# Mutating a helical minibinder against a beta-lactamase

The surface this binder covers is a long stretch of helices and loops on a beta-lactamase from Arcobacteraceae, with aromatic, aliphatic and charged side chains along its length. The binder is a helical miniprotein of 82 residues. All structures and binding effects described here come from computation, not from experiments.

Target sequence: MKKIVLFFILVKSLYAENFNDVTKALEKDDYKNAYTILKSLENKQDKNVLFELARLYDYGCWVRQNISEAVKYYKKAAALGHVEAKYNLGIIYYLGEDNLKNSDGKITACNKYMDEKDDIKPSLAVLQADDKEALNWFLKANKEGHSEAKNSINLICDSKPEICKQK

Starting binder: MKKKKEIKKKLEKIELALKRLENQFEYFVEVGMKRIKYASKNGGGSHDFDDYEWLANEVFKYKRKIENLKEQIKDLKKELKK

Each trial mutates the best design so far, called the template. The first template is the starting binder, which has no reliably predicted binding position.

## Trial 1: K34R

K34R, in the binder's first helix, ranks far better and becomes the template. The binder now settles into a defined pose, with Arg34 against the target's Leu26. Arginine keeps lysine's charge but ends in a broad, flat group that may pack better, though this contact alone hardly explains so large a gain.

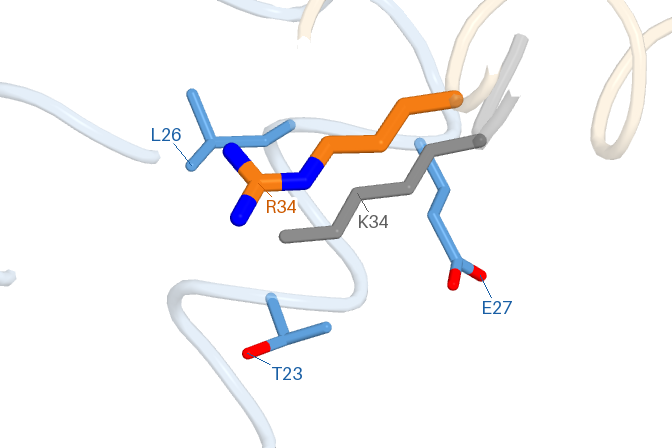
K34R near the target's Thr23, Leu26 and Glu27, with the old side chain gray, the new one orange and target residues blue. Only one of the repeated predictions is pictured each time, with dashes for its possible hydrogen bonds; the text goes by what most predictions agree on, which may be fewer bonds.

## Trial 2: Y27V + R34N

Y27V + R34N is expected to be a much weaker binder. The template's Tyr27 lies against the target's Arg55, Tyr59 and Cys61, and Arg34 against Leu26. With both side chains shortened, no convincing pose remains, and either change could be responsible.

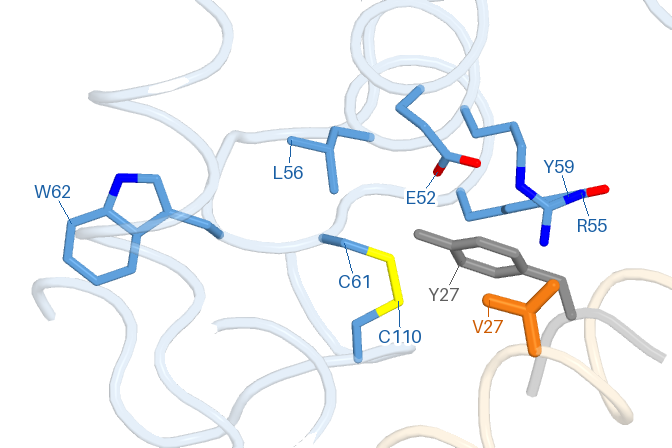
Y27V beside the target's Arg55, Tyr59 and Cys61.

## Trial 3: L16F + R20Y

With L16F + R20Y, the modelled interaction gets weaker. Phe16 keeps leucine's contacts with the target's Tyr94, Ser152, Leu155 and Ile156, and adds Leu95 and Phe138. Tyr20 hydrogen-bonds to the target's Asp58 but cannot replace arginine's salt bridge there. The binder also shifts, and its Glu12 loses some packing. These losses may outweigh the extra contacts at position 16.

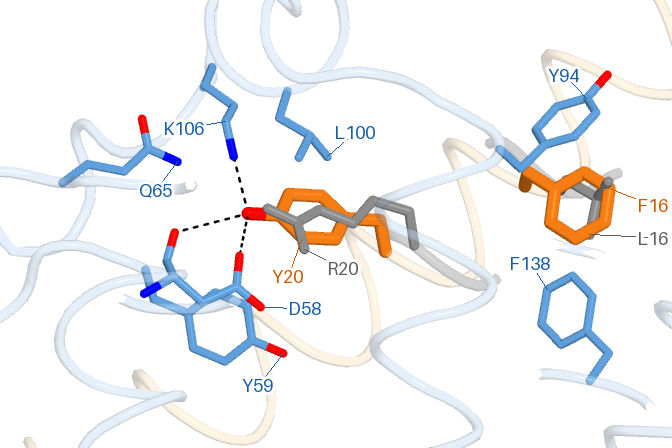
L16F and R20Y with the target's Asp58, Tyr59, Tyr94 and Phe138.

## Trial 4: N23F + R35K

N23F + R35K is predicted to be strongly deleterious. In the template, Asn23 only grazes the target around Tyr59 and Tyr87, while Arg35 forms a salt bridge with the target's Asp29 and rests on Tyr113. The variant has no dependable pose. Phenylalanine may be too bulky, or lysine a poor substitute despite its charge.

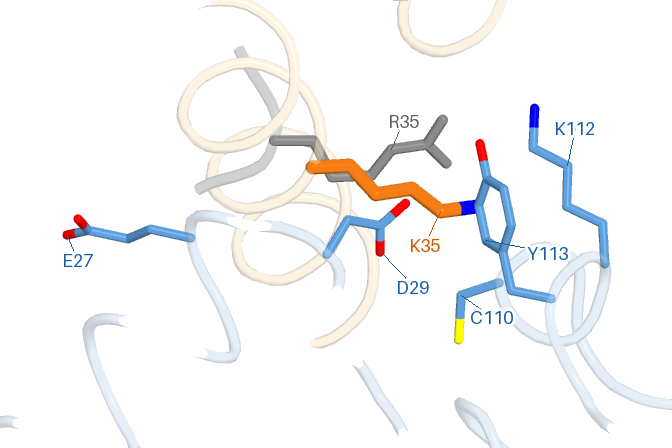
R35K overlaid on the template's pose, near the target's Asp29, Lys112 and Tyr113.

## Trial 5: R35V

On its own, R35V ranks far worse. The binder again fails to dock convincingly. Valine is short, uncharged and an indifferent helix former, so it probably cannot replace arginine's interactions with the target's Asp29 and Tyr113.

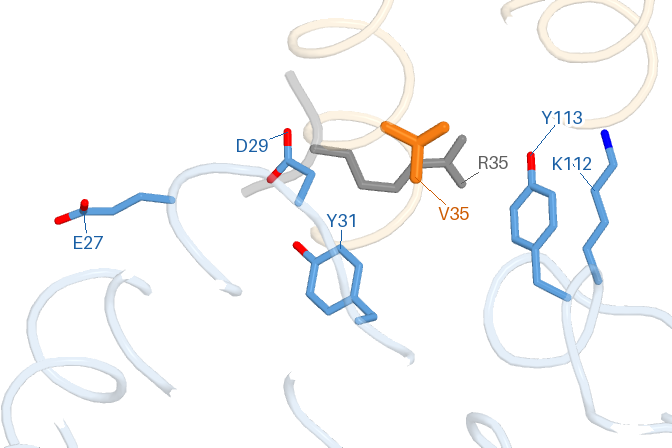
R35V near the target's Asp29 and Tyr113.

## Trial 6: Y27D

Y27D is expected to reduce affinity sharply. The ring that covered the target's Arg55, Tyr59 and Cys61 is gone, and the pose becomes uncertain. Aspartate might seem a good partner for Arg55, but this result, like the valine variant, suggests that the patch needs a broad packing surface.

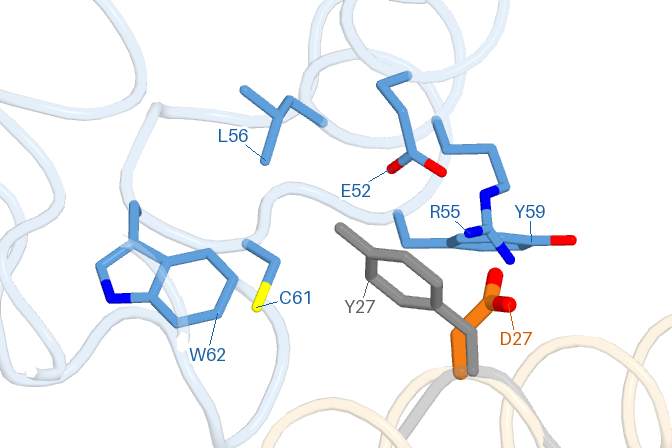
Y27D overlaid on the template's pose, beside the target's Arg55, Tyr59 and Cys61.

## Trial 7: E58Y

E58Y, in the binder's second helix, ranks worse. Glu58 touches the target's Ala109, whereas tyrosine lies against Ile107 and Thr108 in the same loop. The binder's Phe28 also gains contact with the target's Tyr59. Nothing here clearly accounts for the decline.

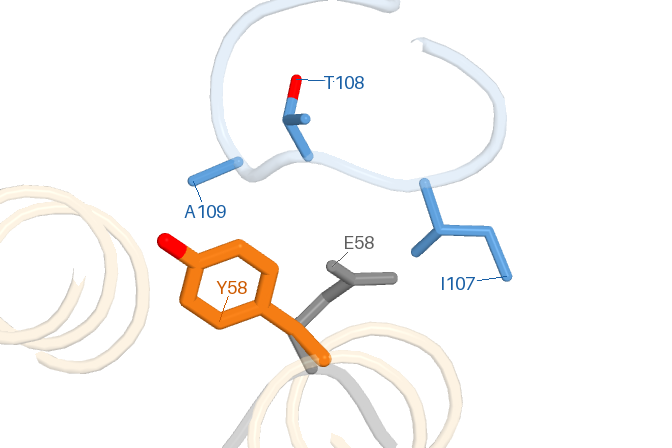
E58Y by the target's Ile107, Thr108 and Ala109.

## Trial 8: E12L + R20Y + R35P

The combination E12L + R20Y + R35P is expected to be a weaker binder. It removes salt bridges to the target's Lys160, Asp58 and Asp29, respectively, and the pose shifts. Pro35 packs against the target's Tyr31, Trp62 and Tyr113, but proline usually strains a helix. The blame cannot be divided, although the surviving pose shows that docking does not strictly require Arg35.

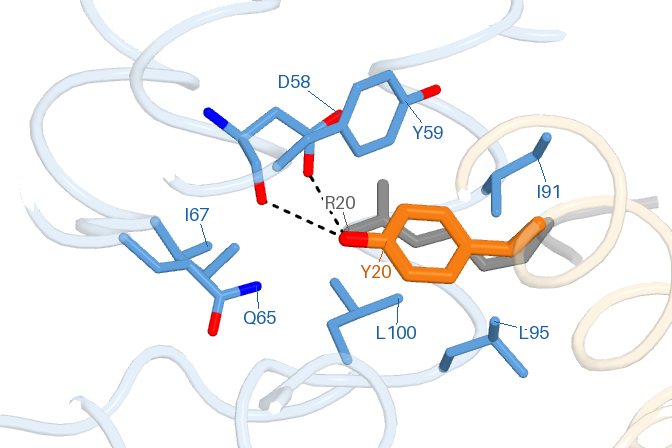
R20Y with the target's Asp58, Tyr59, Ile91 and Leu100.

## Trial 9: L16R

The modelled interaction gets much weaker with L16R. Leu16 sits among the target's Tyr94, Ser152, Leu155 and Ile156, and with arginine no clear pose is found. Burying a charge in this largely nonpolar pocket is the likely cost.

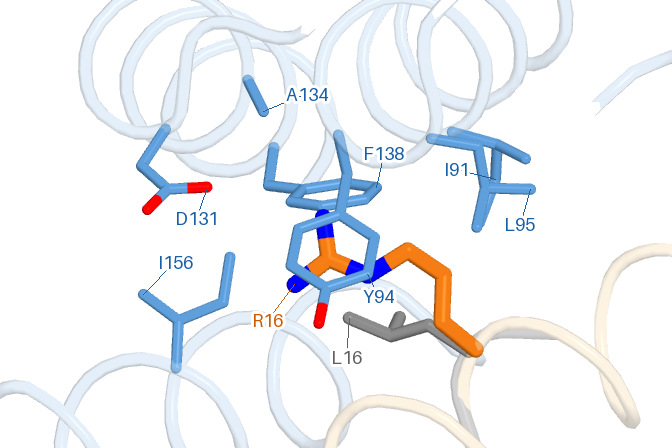
L16R overlaid on the template's pose, near the target's Tyr94, Phe138 and Ile156.

## Trial 10: E15L + E30L

E15L + E30L ranks far worse. In the template, Glu15 leans on the target's Leu155, and Glu30 pairs with Arg55 despite the like charge of nearby Glu52. The double mutant lacks a credible pose. Losing that salt bridge may matter, but neither mutation is tested alone.

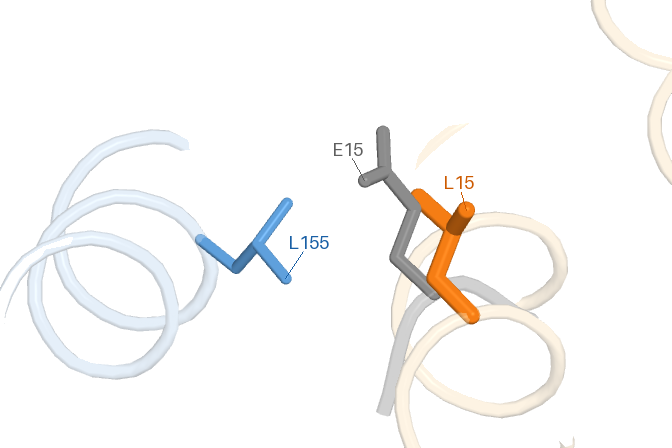
E15L next to the target's Leu155.

## Trial 11: E12L + L16F

E12L + L16F is expected to enhance affinity, and the pair enters the template. Phe16 again reaches the target's Leu95 and Phe138. Leu12 stays on Tyr94 and Leu155 but gives up glutamate's bonds to Ser159 and Lys160. The binder shifts, and its Lys19 gains a hydrogen bond to the target's Asn151. Fuller packing of the pocket, this time with Arg20 intact, is a plausible explanation, though the credit belongs to the pair.

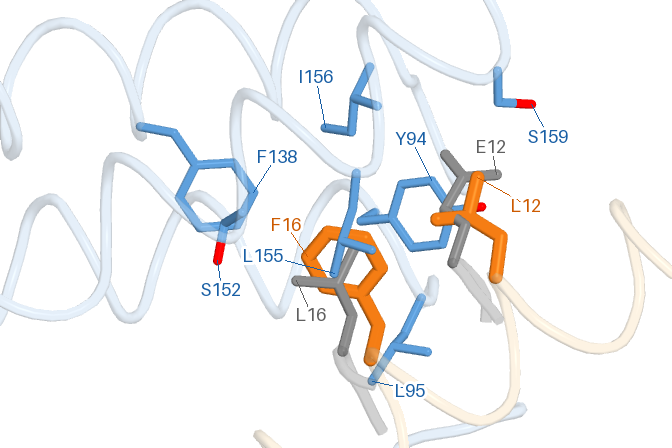
E12L and L16F with the target's Tyr94, Leu95, Phe138 and Leu155.

## Trial 12: K37R

K37R is predicted to be neutral, so the template keeps Lys37. Lysine forms a salt bridge with the target's Glu27, while arginine finds no lasting partner. That bridge apparently contributes little.

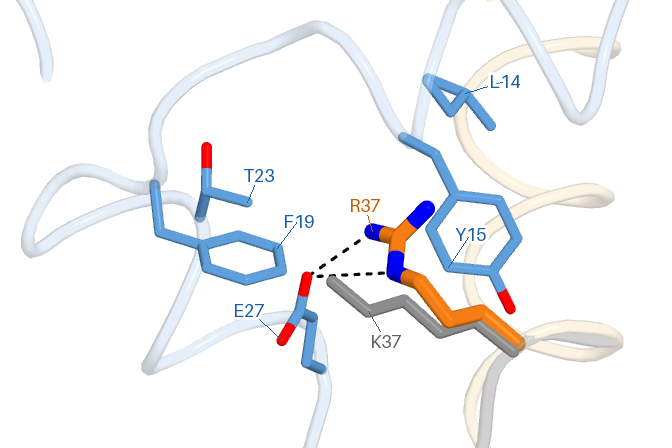
K37R near the target's Thr23 and Glu27, with the template overlaid on the new pose.

## Trial 13: F16Y

F16Y is predicted to be highly deleterious. Adding just a hydroxyl to the ring that contacts the target's Tyr94, Leu95 and Phe138 leaves the binder without a trustworthy pose. The pocket probably lacks room or a partner for a polar tip, consistent with the arginine result.

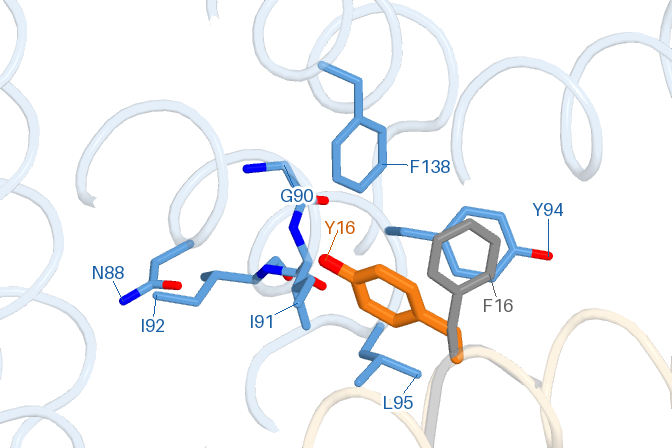
F16Y overlaid on the template's pose, among the target's Ile91, Tyr94, Leu95 and Phe138.

## Trial 14: F16L + F28W

F16L + F28W ranks worse. Leu16 touches the target's Ile91, Tyr94 and Phe138 but loses Leu95, Ser152, Leu155 and Ile156. Trp28 simply keeps phenylalanine's contact with Ala109. An underfilled pocket is a reasonable reading, though tryptophan may also play a part.

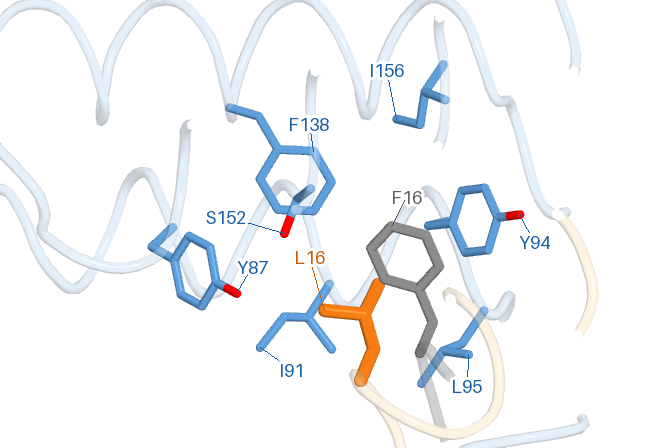
F16L among the target's Ile91, Tyr94, Phe138 and Ile156.

## Trial 15: L12T + A17L + D50Y

L12T + A17L + D50Y is expected to be a stronger binder, and all three mutations carry forward. Thr12 keeps the contacts with the target's Tyr94 and Leu155, adds Ser159, and hydrogen-bonds to the Leu155 backbone. Leu17 packs against Leu95, which alanine scarcely reached. Tyr50, in the second helix, only brushes the target's Lys112. The new hydrogen bond and nonpolar packing could both help, but their effects are not separated.

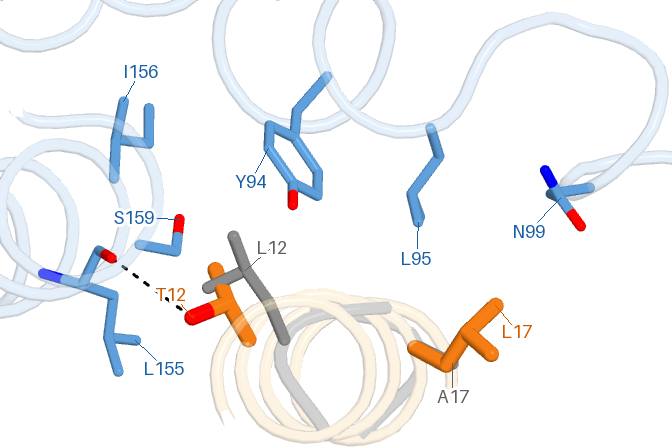
L12T and A17L with the target's Tyr94, Leu95, Leu155 and Ser159.

## Trial 16: T12L + K13T + R20Y

T12L + K13T + R20Y is expected to reduce affinity. Leu12 loses the hydrogen bond to the target's Leu155, Tyr20 loses the salt bridge to Asp58, and the pose shifts. Thr13, like lysine, hardly meets the target. Every variant with Tyr20 has ranked worse, but always alongside other mutations.

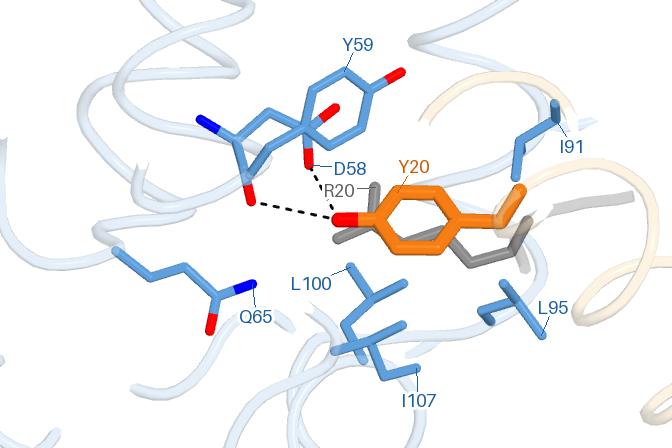
R20Y near the target's Asp58, Tyr59, Leu95 and Leu100.

## Trial 17: K13T

K13T alone also ranks worse. Lys13 only skims the target's Tyr94, Leu95 and Asn99, and threonine skims the first two. The neighboring Thr12 loses contact with the target's Ser159. Threonine's lower helix propensity may unsettle this segment, and this mutation could explain some of the previous trial's decline.

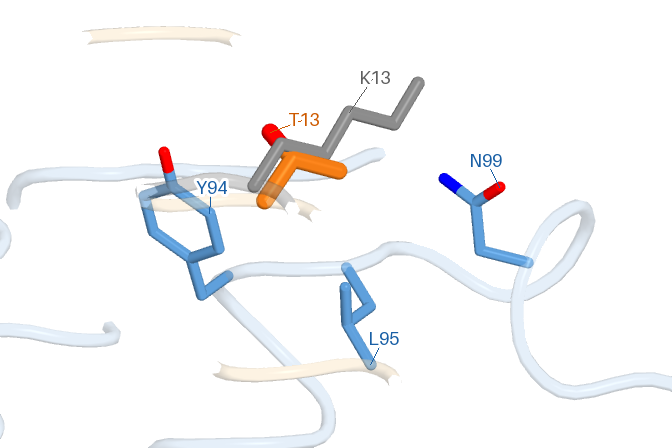
K13T near the target's Tyr94, Leu95 and Asn99.

## Trial 18: K8S + T12M + E15N

Under K8S + T12M + E15N, the modelled interaction gets weaker. Ser8 loses lysine's salt bridge to the target's Asp158. Met12 packs much as threonine does but cannot make its hydrogen bond, and Asn15 still touches Leu155. The lost polar bonds may be responsible, despite a new one from the binder's Lys13 to the target's Asn99.

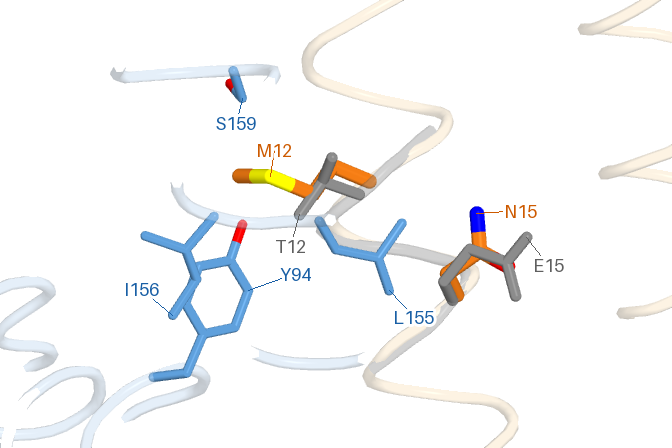
T12M and E15N with the target's Tyr94, Leu155 and Ser159.

## The final design

The best design comes from trial 15 and differs from the start by E12T + L16F + A17L + K34R + D50Y. It ranks far better than the starting binder, and its interface is predicted with confidence.

Final binder: MKKKKEIKKKLTKIEFLLKRLENQFEYFVEVGMRRIKYASKNGGGSHDFYDYEWLANEVFKYKRKIENLKEQIKDLKKELKK

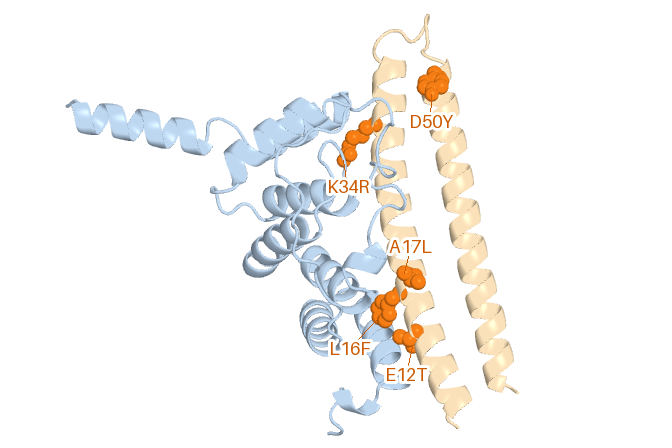
The final complex, with the target pale blue, the binder pale orange and the side chains that differ from the start as orange spheres.

## What this target wants

The predictions favor an interface carried mainly by the binder's first helix. Position 16 needs a nonpolar side chain, with phenylalanine the apparent best fit for the pocket lined by the target's Tyr94, Leu95, Phe138 and Ile156. Further along, they favor Tyr27 over the target's Arg55, Tyr59 and Cys61, Arg34 against Leu26, and Arg35 paired with Asp29.

Evidence from combined mutations also supports a small hydrogen-bond donor at position 12, leucine at 17, Arg20 facing the target's Asp58, and Glu30 facing Arg55.

The predictions argue against a charge or hydroxyl at position 16, small side chains at 27, valine at 35, threonine at 13 and tyrosine at 58. A lone salt bridge like that of Lys37 can be dispensable, while a residue with little target contact, like Lys13, can still be worth keeping.